Scientist: The target is an acyl carrier protein from Streptomyces: MTLVPAATATAPRRPRQSAGLPAPAVLRAMPTDLRVHTLEACLRRELQLRLRVPPAHRVSGDRPLRRQGVHPLLALQLKRALEHALDVAVPADLLCEGTLGEVAETLAAGLGGGPEVHEGGSP

The starting binder is a nanobody, numbered sequentially along its chain: QVQLQESGGGLVQPGGSLRLSCAASGDIFGIVLMGWYRQAPGHQRELVAVKPDDGPAGYTESVKGRFTISRDNARKMVYLQMNSLKPEDTAVYYCNAFEISLSGGVIKHRDYWGQGTQVTVSS

Predicted starting complex, target first:
């Protein structure tokens, strides 16, 4: 039993989650473009649930989040959740005035670590 | 709740192929991201391939062009087709799924891992 997830799942396999994102180590192991797309996909799903967006509709990646229902209170809640989950600073103004794509780019950049996952995959 | 079970690992010669399967049981509706990871002795776990629910698949650089991830939602299966295998691909391979779902008015975030399947590539 090495460093596999099964060994760390002795507790109720409770997911680490206040923000609905994969663990930082998982994200850092991704190539940069995939990291951004993955963050965008996860954030889109989280926002669509929080905003109660119908399944036939999607949160746009290209429009300001405030025009899609992310008002200052929700932006502050998301800021706290994201910063706790990823240990990456994210401005509340970005979470309201920016786009989903811009948020994903900012989080991906703030995570640091090497997308040089050719072998070993370590940062 | 989702459970993941890998199969298809084994011993193969360099240049050979294997197809790993990951069977998911339970409600997969909320799964936003599925992927394959691997861990060799003495190394940290690393990403191999990942497939967002609504985006392109991505691969770590060392496997691009050789490995293909695919999903069959009707059968609740995820596959990793591994071609042109090299000794450096020797590792335990893990299936992973990340859930973002709404249940009883609460957004839940869960990370599921299988127990792993060994792939050994040697002459």
């Amino acid at each position: 039993m090495t460093l596999v997830p099964a060994a760390t799942a002795t507790a109720p396999r409770r997911p680490r989650q206040s923000a609905g994102l994969p663990a930082p180590a998982v994200l850092r192991a991704m190539p940069t473009d995939l990291r951004v797309h993955t963050l965008e996909a996860c954030l889109r799903r989280e926002l669509q649930l929080r905003l109660r967006v119908p399944p036939a509709h999607r949160v746009s990646g290209d429009r300001p989040l405030r025009r899609q229902g992310v008002h200052p209170l929700l932006a502050l809640q998301l800021k706290r959740a994201l910063e706790h989950a990823l240990d990456v600073a994210v401005p509340a103004d970005l979470l309201c005035e920016g786009t989903l794509g811009e948020v994903a780019e900012t989080l991906a950049a703030g995570l640091g670590g090497g997308p040089e996952v050719h072998e070993g995959g370590s940062p | 709740q989702v459970q993941l079970q890998e199969s298809g690992g084994g011993l193969v010669q360099p240049g050979g192929s294997l197809r790993l399967s990951c069977a998911a049981s339970g409600d997969i509706f909320g799964i936003v991201l599925m992927g394959w990871y691997r861990q060799a002795p003495g190394h940290q776990r690393e990403l191999v391939a990942v497939k967002p629910d609504d985006g392109p698949a991505g691969y770590t650089e060392s496997v691009k062009g050789r490995f293909t991830i695919s999903r069959d939602n009707a059968r609740k299966m995820v596959y990793l087709q591994m071609n042109s295998l090299k000794p450096e691909d020797t590792a335990v391979y893990y299936c992973n799924a990340f859930e973002i779902s709404l249940s009883g008015g609460v957004i839940k975030h869960r990370d599921y891992w299988g127990q792993g399947t060994q792939v050994t590539v040697s002459s």

Colleague: All the structures and binding effects here are computed, and none is measured.

Scientist: Is the Arg110Gln candidate predicted to bind more strongly than the starting nanobody?

Colleague: No, it comes out equivalent. The pose shifts, but neither side chain at this CDR3 position holds a steady contact with the target, so the positive charge seems to contribute little. The starting sequence remains the template, our best design so far.

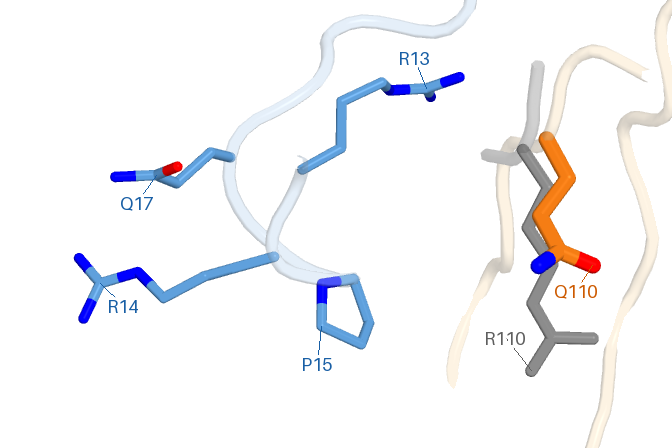
Arg110Gln near the target's Arg13, Arg14, Pro15 and Gln17, with the old side chain gray, the new one orange and target residues blue. Dashes in these pictures mark polar contacts in a single prediction; only those that persist from model to model count as bonds in the text.

Scientist: Does Ile100Asn weaken the predicted interaction?

Colleague: No, it is essentially unaffected. In CDR3, Ile100 packs against the target's Gly20, Cys42 and Arg45, with a backbone hydrogen bond to Arg45. In a shifted pose, asparagine keeps its hold on Arg45 and gives up Gly20 and Cys42, but touches the target's Leu49 and hydrogen-bonds to its Glu46. The new contacts plausibly offset the lost hydrophobic packing. The template keeps isoleucine.

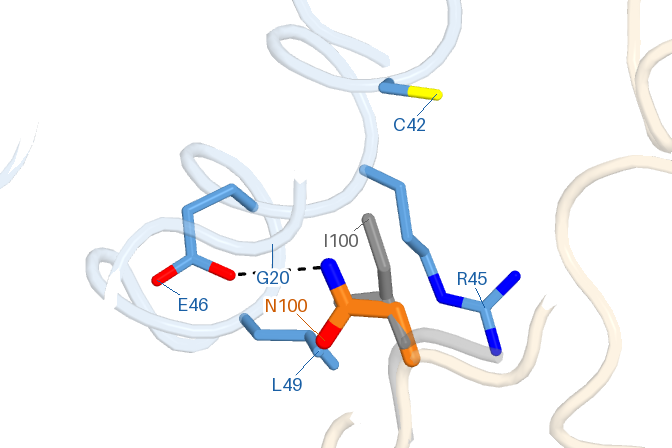
Ile100Asn with the target's Gly20, Cys42, Arg45, Glu46 and Leu49.

Scientist: Which word fits the modelled binding of Gly30Ser, stronger or weaker?

Colleague: Stronger. Both residues only graze the target's Arg45, but the pose changes around this part of CDR1. The binder's Phe29 gains a backbone hydrogen bond to Arg45, and its Leu33 and Leu47 reach the target's Cys42 and Leu34, respectively, although CDR3 loses hydrogen bonds to the target's Arg45 and Glu46. Serine is less flexible than glycine and may favor a better-seated loop. Ser30 joins the template.

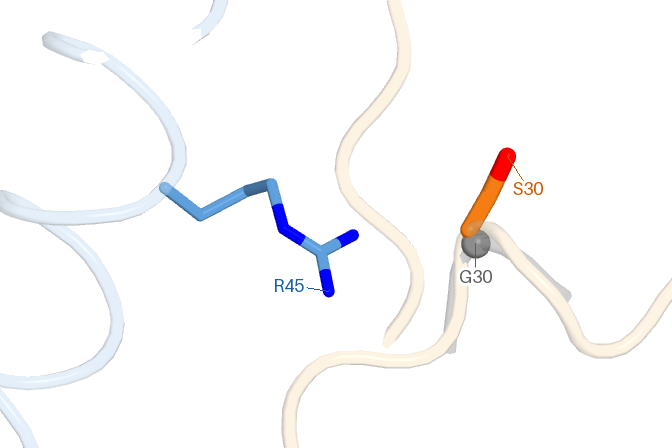
Gly30Ser beside the target's Arg45.

Scientist: What impact does Arg110Tyr have on computed binding strength?

Colleague: It increases. Tyrosine makes no steady target contact, just like the arginine it replaces. Elsewhere, the binder's Leu47 loses its packing on the target's Leu34, and Pro56 loses a backbone hydrogen bond to the target's His37. The contacts don't explain the gain, but Tyr110 is carried forward.

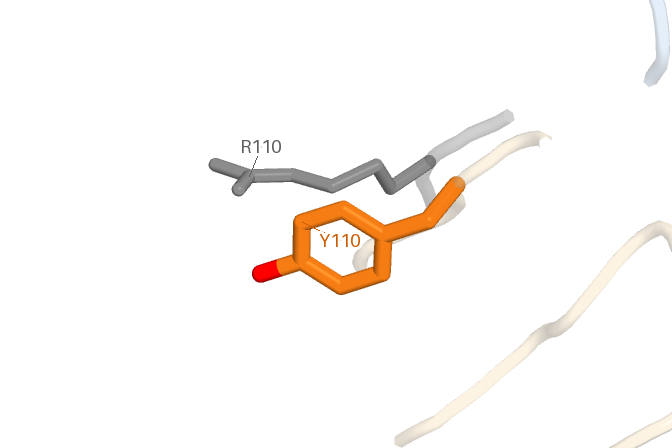
Arg110Tyr, with no target residue close enough to be drawn.

Scientist: What is the predicted verdict on Ser101Asn: tighter, looser or the same?

Colleague: The same. This CDR3 residue just brushes the target's Leu49 either way. Exchanging small polar side chains at the edge of the interface apparently matters little, and Ser101 stays.

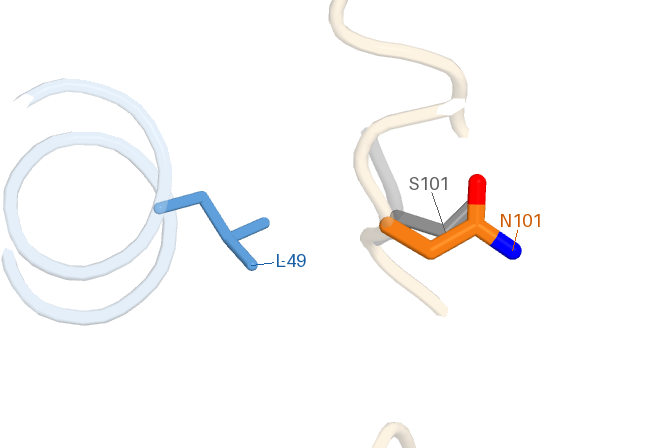
Ser101Asn beside the target's Leu49.

Scientist: What is Pro56Lys expected to do to binding?

Colleague: Likely diminish it. Pro56 in CDR2 rests against the target's His37, whereas lysine hardly reaches it. A flexible, charged chain is probably a poor replacement for a compact ring that also restrains the backbone. The template keeps proline.

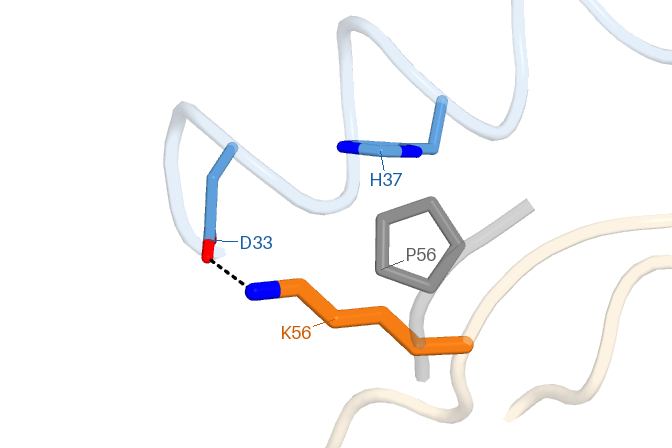
Pro56Lys near the target's Asp33 and His37.

Scientist: Does Gly55Leu make a stronger binder than the template in the predictions?

Colleague: Yes, stronger. Glycine has no steady contact at this CDR2 position, while leucine lies against His37, Glu40 and Ala41 on a target helix. The pose shifts, and the binder's Pro52 gains packing on the target's His37 and Thr38. Around the target's Arg45, Ser30 forms a side-chain hydrogen bond, while backbone bonds from Phe29 and Ser30 and a salt bridge from the binder's Asp53 disappear. Covering more of the helix with nonpolar surface seems to outweigh those losses. Leu55 enters the template.

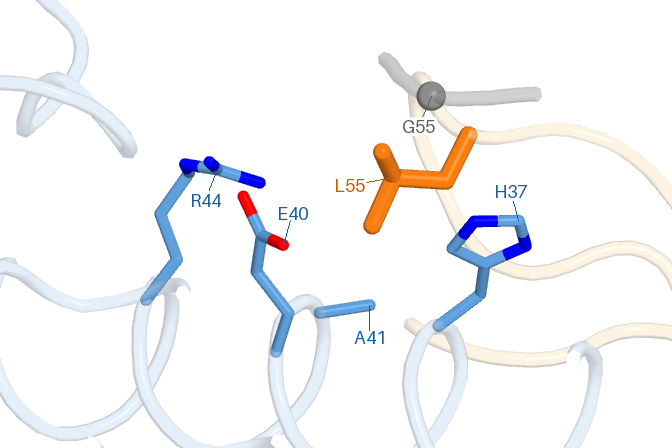
Gly55Leu with the target's His37, Glu40, Ala41 and Arg44.

Scientist: Does Pro52Ser weaken the modelled interaction?

Colleague: Yes, greatly. Pro52 in CDR2 nestles against the target's Leu34, His37 and Thr38, while serine merely skims its Ala41. As the pose moves, the binder's Leu55 comes off Ala41 and Pro56 comes off His37. That suggests the proline both supplies packing and positions the rest of the loop, so it stays.

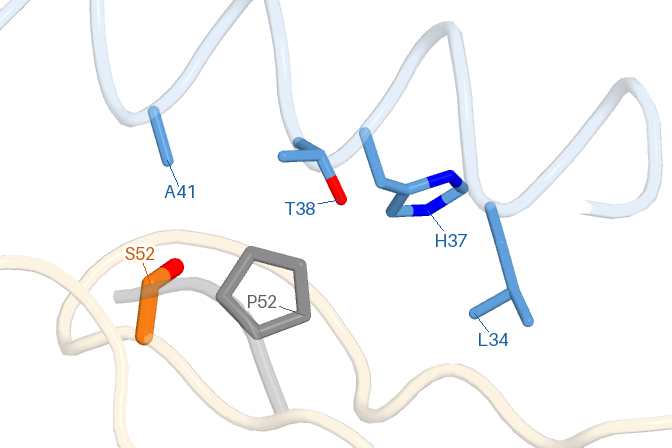
Pro52Ser with the target's Leu34, His37, Thr38 and Ala41.

Scientist: Is predicted binding stronger or weaker with Tyr110Arg?

Colleague: Neither; it is about equal. Tyrosine now grazes the target's Arg13, and arginine has no steady contact. The pose shifts, restoring the earlier bonds from Phe29, Ser30 and Asp53 to the target's Arg45, while Ser30's side chain and Ile100's backbone let go of it. Tyrosine's earlier advantage doesn't show with Leu55 present, so it may depend on context. The template still keeps Tyr110.

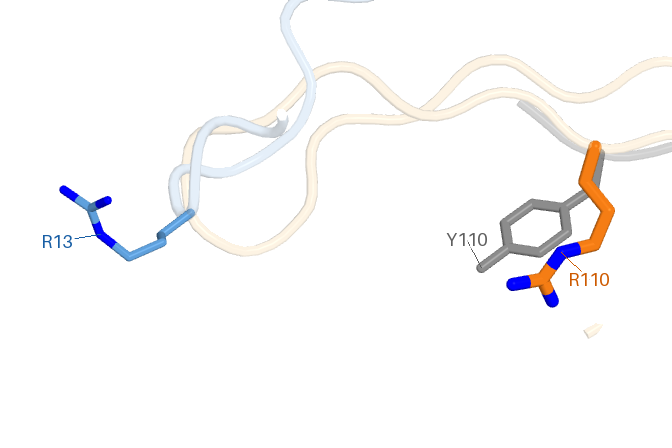
Tyr110Arg near the target's Arg13.

Scientist: How does Pro56Tyr affect the expected binding strength?

Colleague: It decreases sharply. Tyrosine still packs against the target's His37, but the pose changes. The binder's Asp54 loses its salt bridge to the target's Arg58, Leu55 leaves His37, and Leu33 leaves the target's Cys42. Taken with the lysine result, this suggests that proline's compact, rigid shape matters beyond simply touching the histidine. Pro56 remains.

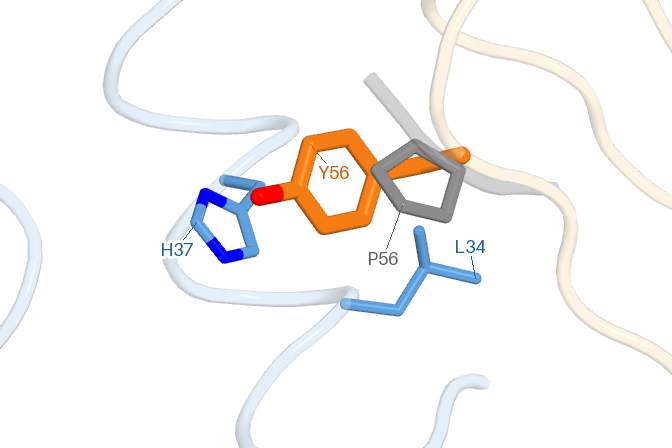
Pro56Tyr near the target's Leu34 and His37, with the old binder laid onto the new pose.

Scientist: Is Val32Trp predicted to bind tighter, looser or the same?

Colleague: Much looser. Val32 in CDR1 fits against the target's Ala41, Cys42 and Arg45. With tryptophan, the complex can't be placed reliably, so its contacts are unknown. The large ring probably needs more room than this site offers, and valine is retained.

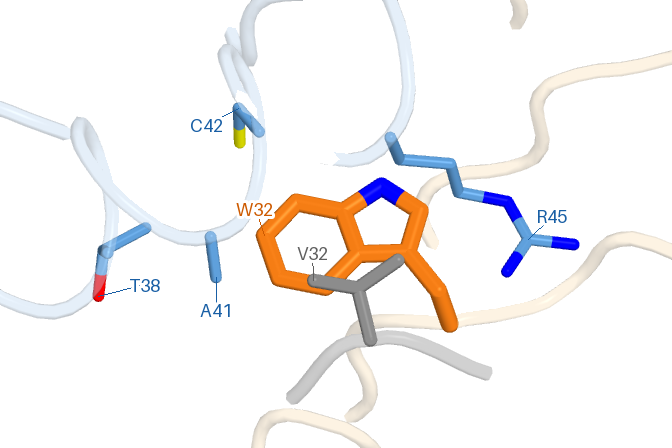
Val32Trp with the target's Thr38, Ala41, Cys42 and Arg45.

Scientist: What do the predictions say Lys108Gln does to binding?

Colleague: Likely nothing. Lys108 in CDR3 leans on Pro15 in a target loop, and glutamine makes no lasting contact. Neither that packing nor the charge appears to count for much. The template is unchanged.

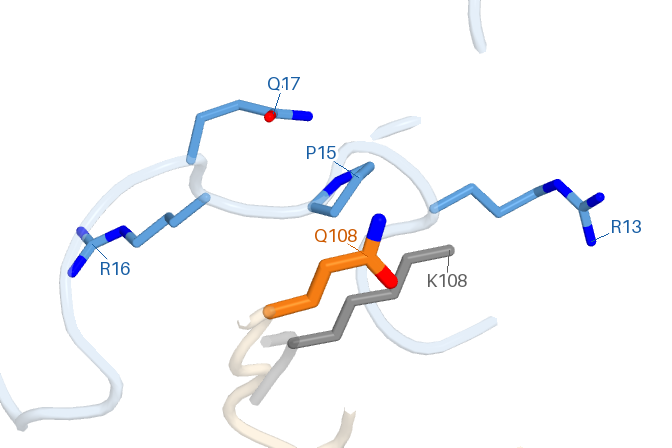
Lys108Gln near the target's Arg13, Pro15, Arg16 and Gln17.

Scientist: Is the Phe98Ile candidate expected to bind more strongly than the template?

Colleague: No, far more weakly. Phe98 in CDR3 spans the target's loop residues Gly20, Leu21 and Pro22 and its helical Cys42. The isoleucine candidate has no trustworthy pose. Both side chains are hydrophobic, so the broad, flat ring is probably what lets phenylalanine bridge loop and helix. Phe98 stays.

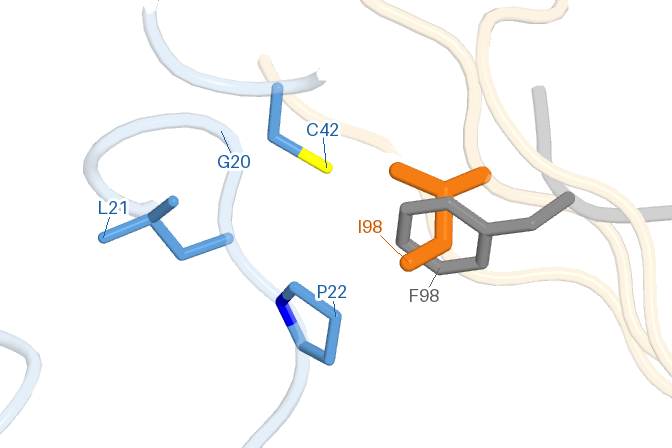
Phe98Ile with the target's Gly20, Leu21, Pro22 and Cys42.

Scientist: Does Gly58Ala weaken binding in the model?

Colleague: Yes, by a wide margin. The binder's Gly58 in CDR2 lies just within reach of the target's Leu34, and alanine packs against it. The pose shifts, bringing some new framework and CDR3 contacts, but the binder's Val32 loses the target's Ala41 and Cys42, and Leu33 also loses Cys42. Even a methyl group may be enough to lever CDR1 off the helix. Glycine is kept.

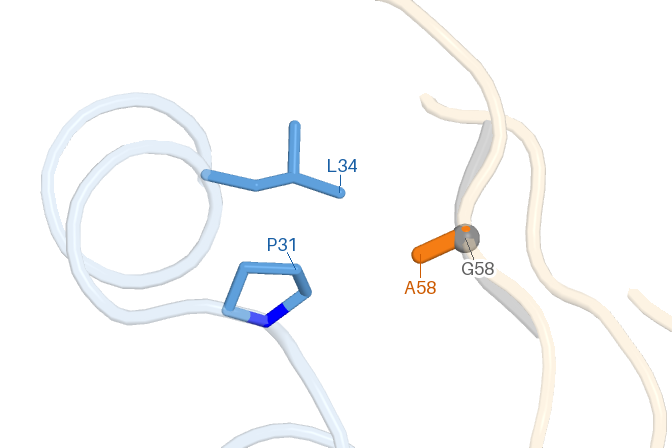
Gly58Ala near the target's Pro31 and Leu34, with the old binder laid onto the new pose.

Scientist: For Leu33Ser, is the computed binding stronger or weaker?

Colleague: Much weaker. The binder's Leu33 in CDR1 covers the target's Thr38 and Cys42, and with serine no dependable pose emerges. A short polar side chain presumably leaves a gap in this hydrophobic packing. The template keeps leucine.

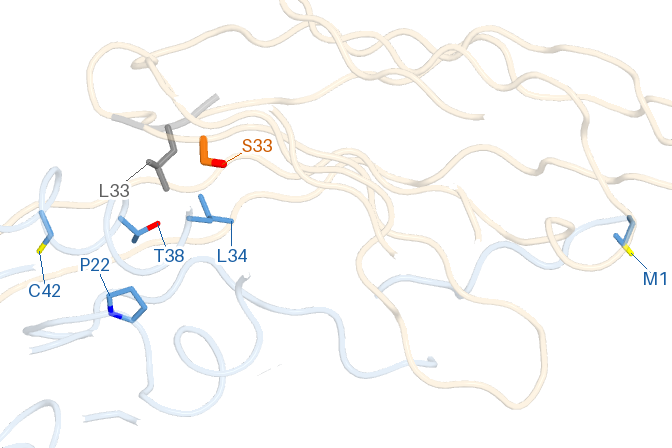
Leu33Ser with the target's Pro22, Leu34, Thr38 and Cys42.

Scientist: Which design is best overall?

Colleague: The one carrying Gly30Ser, Gly55Leu and Arg110Tyr. It is predicted to bind far better than the starting nanobody, with a confidently modelled interface.

Its sequence is: QVQLQESGGGLVQPGGSLRLSCAASGDIFSIVLMGWYRQAPGHQRELVAVKPDDLPAGYTESVKGRFTISRDNARKMVYLQMNSLKPEDTAVYYCNAFEISLSGGVIKHYDYWGQGTQVTVSS

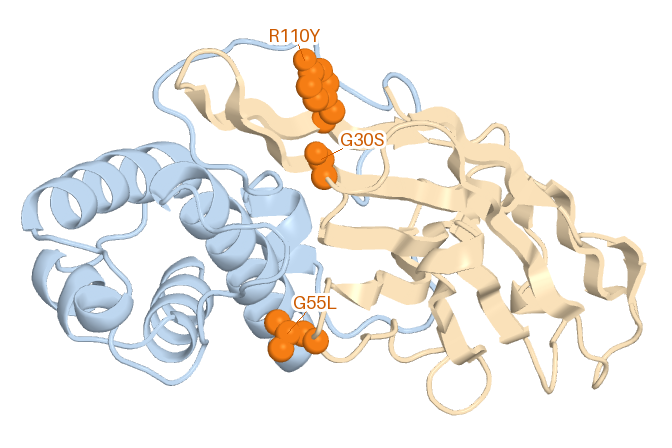
The whole final complex, with the target pale blue, the binder pale orange and side chains that differ from the start as orange spheres.

Scientist: What does this target want from a binder?

Colleague: The predictions favor close, mostly nonpolar packing along the target's helix from Leu34 to Arg45 and on the adjacent Gly20 to Pro22 loop. On the binder, that means a compact hydrophobic residue like valine at 32, leucine at 33 and an aromatic ring at 98. In CDR2 they favor prolines at 52 and 56, leucine at 55 to cover the helix, and glycine at 58.

Polar contacts accompany this packing. Ser30, favored over glycine, ends up hydrogen-bonded to the target's Arg45. Asp54 pairs with the target's Arg58, though no substitution tests it directly. Binder positions 100, 101 and 108 tolerate the polar replacements tried, and the case for tyrosine at 110 is mixed.

The predictions argue against adding bulk at binder positions 32 or 58, shrinking the side chains at 33 or 98, or replacing either CDR2 proline. A new contact seems to help little if it displaces the packing around the target's Ala41 and Cys42.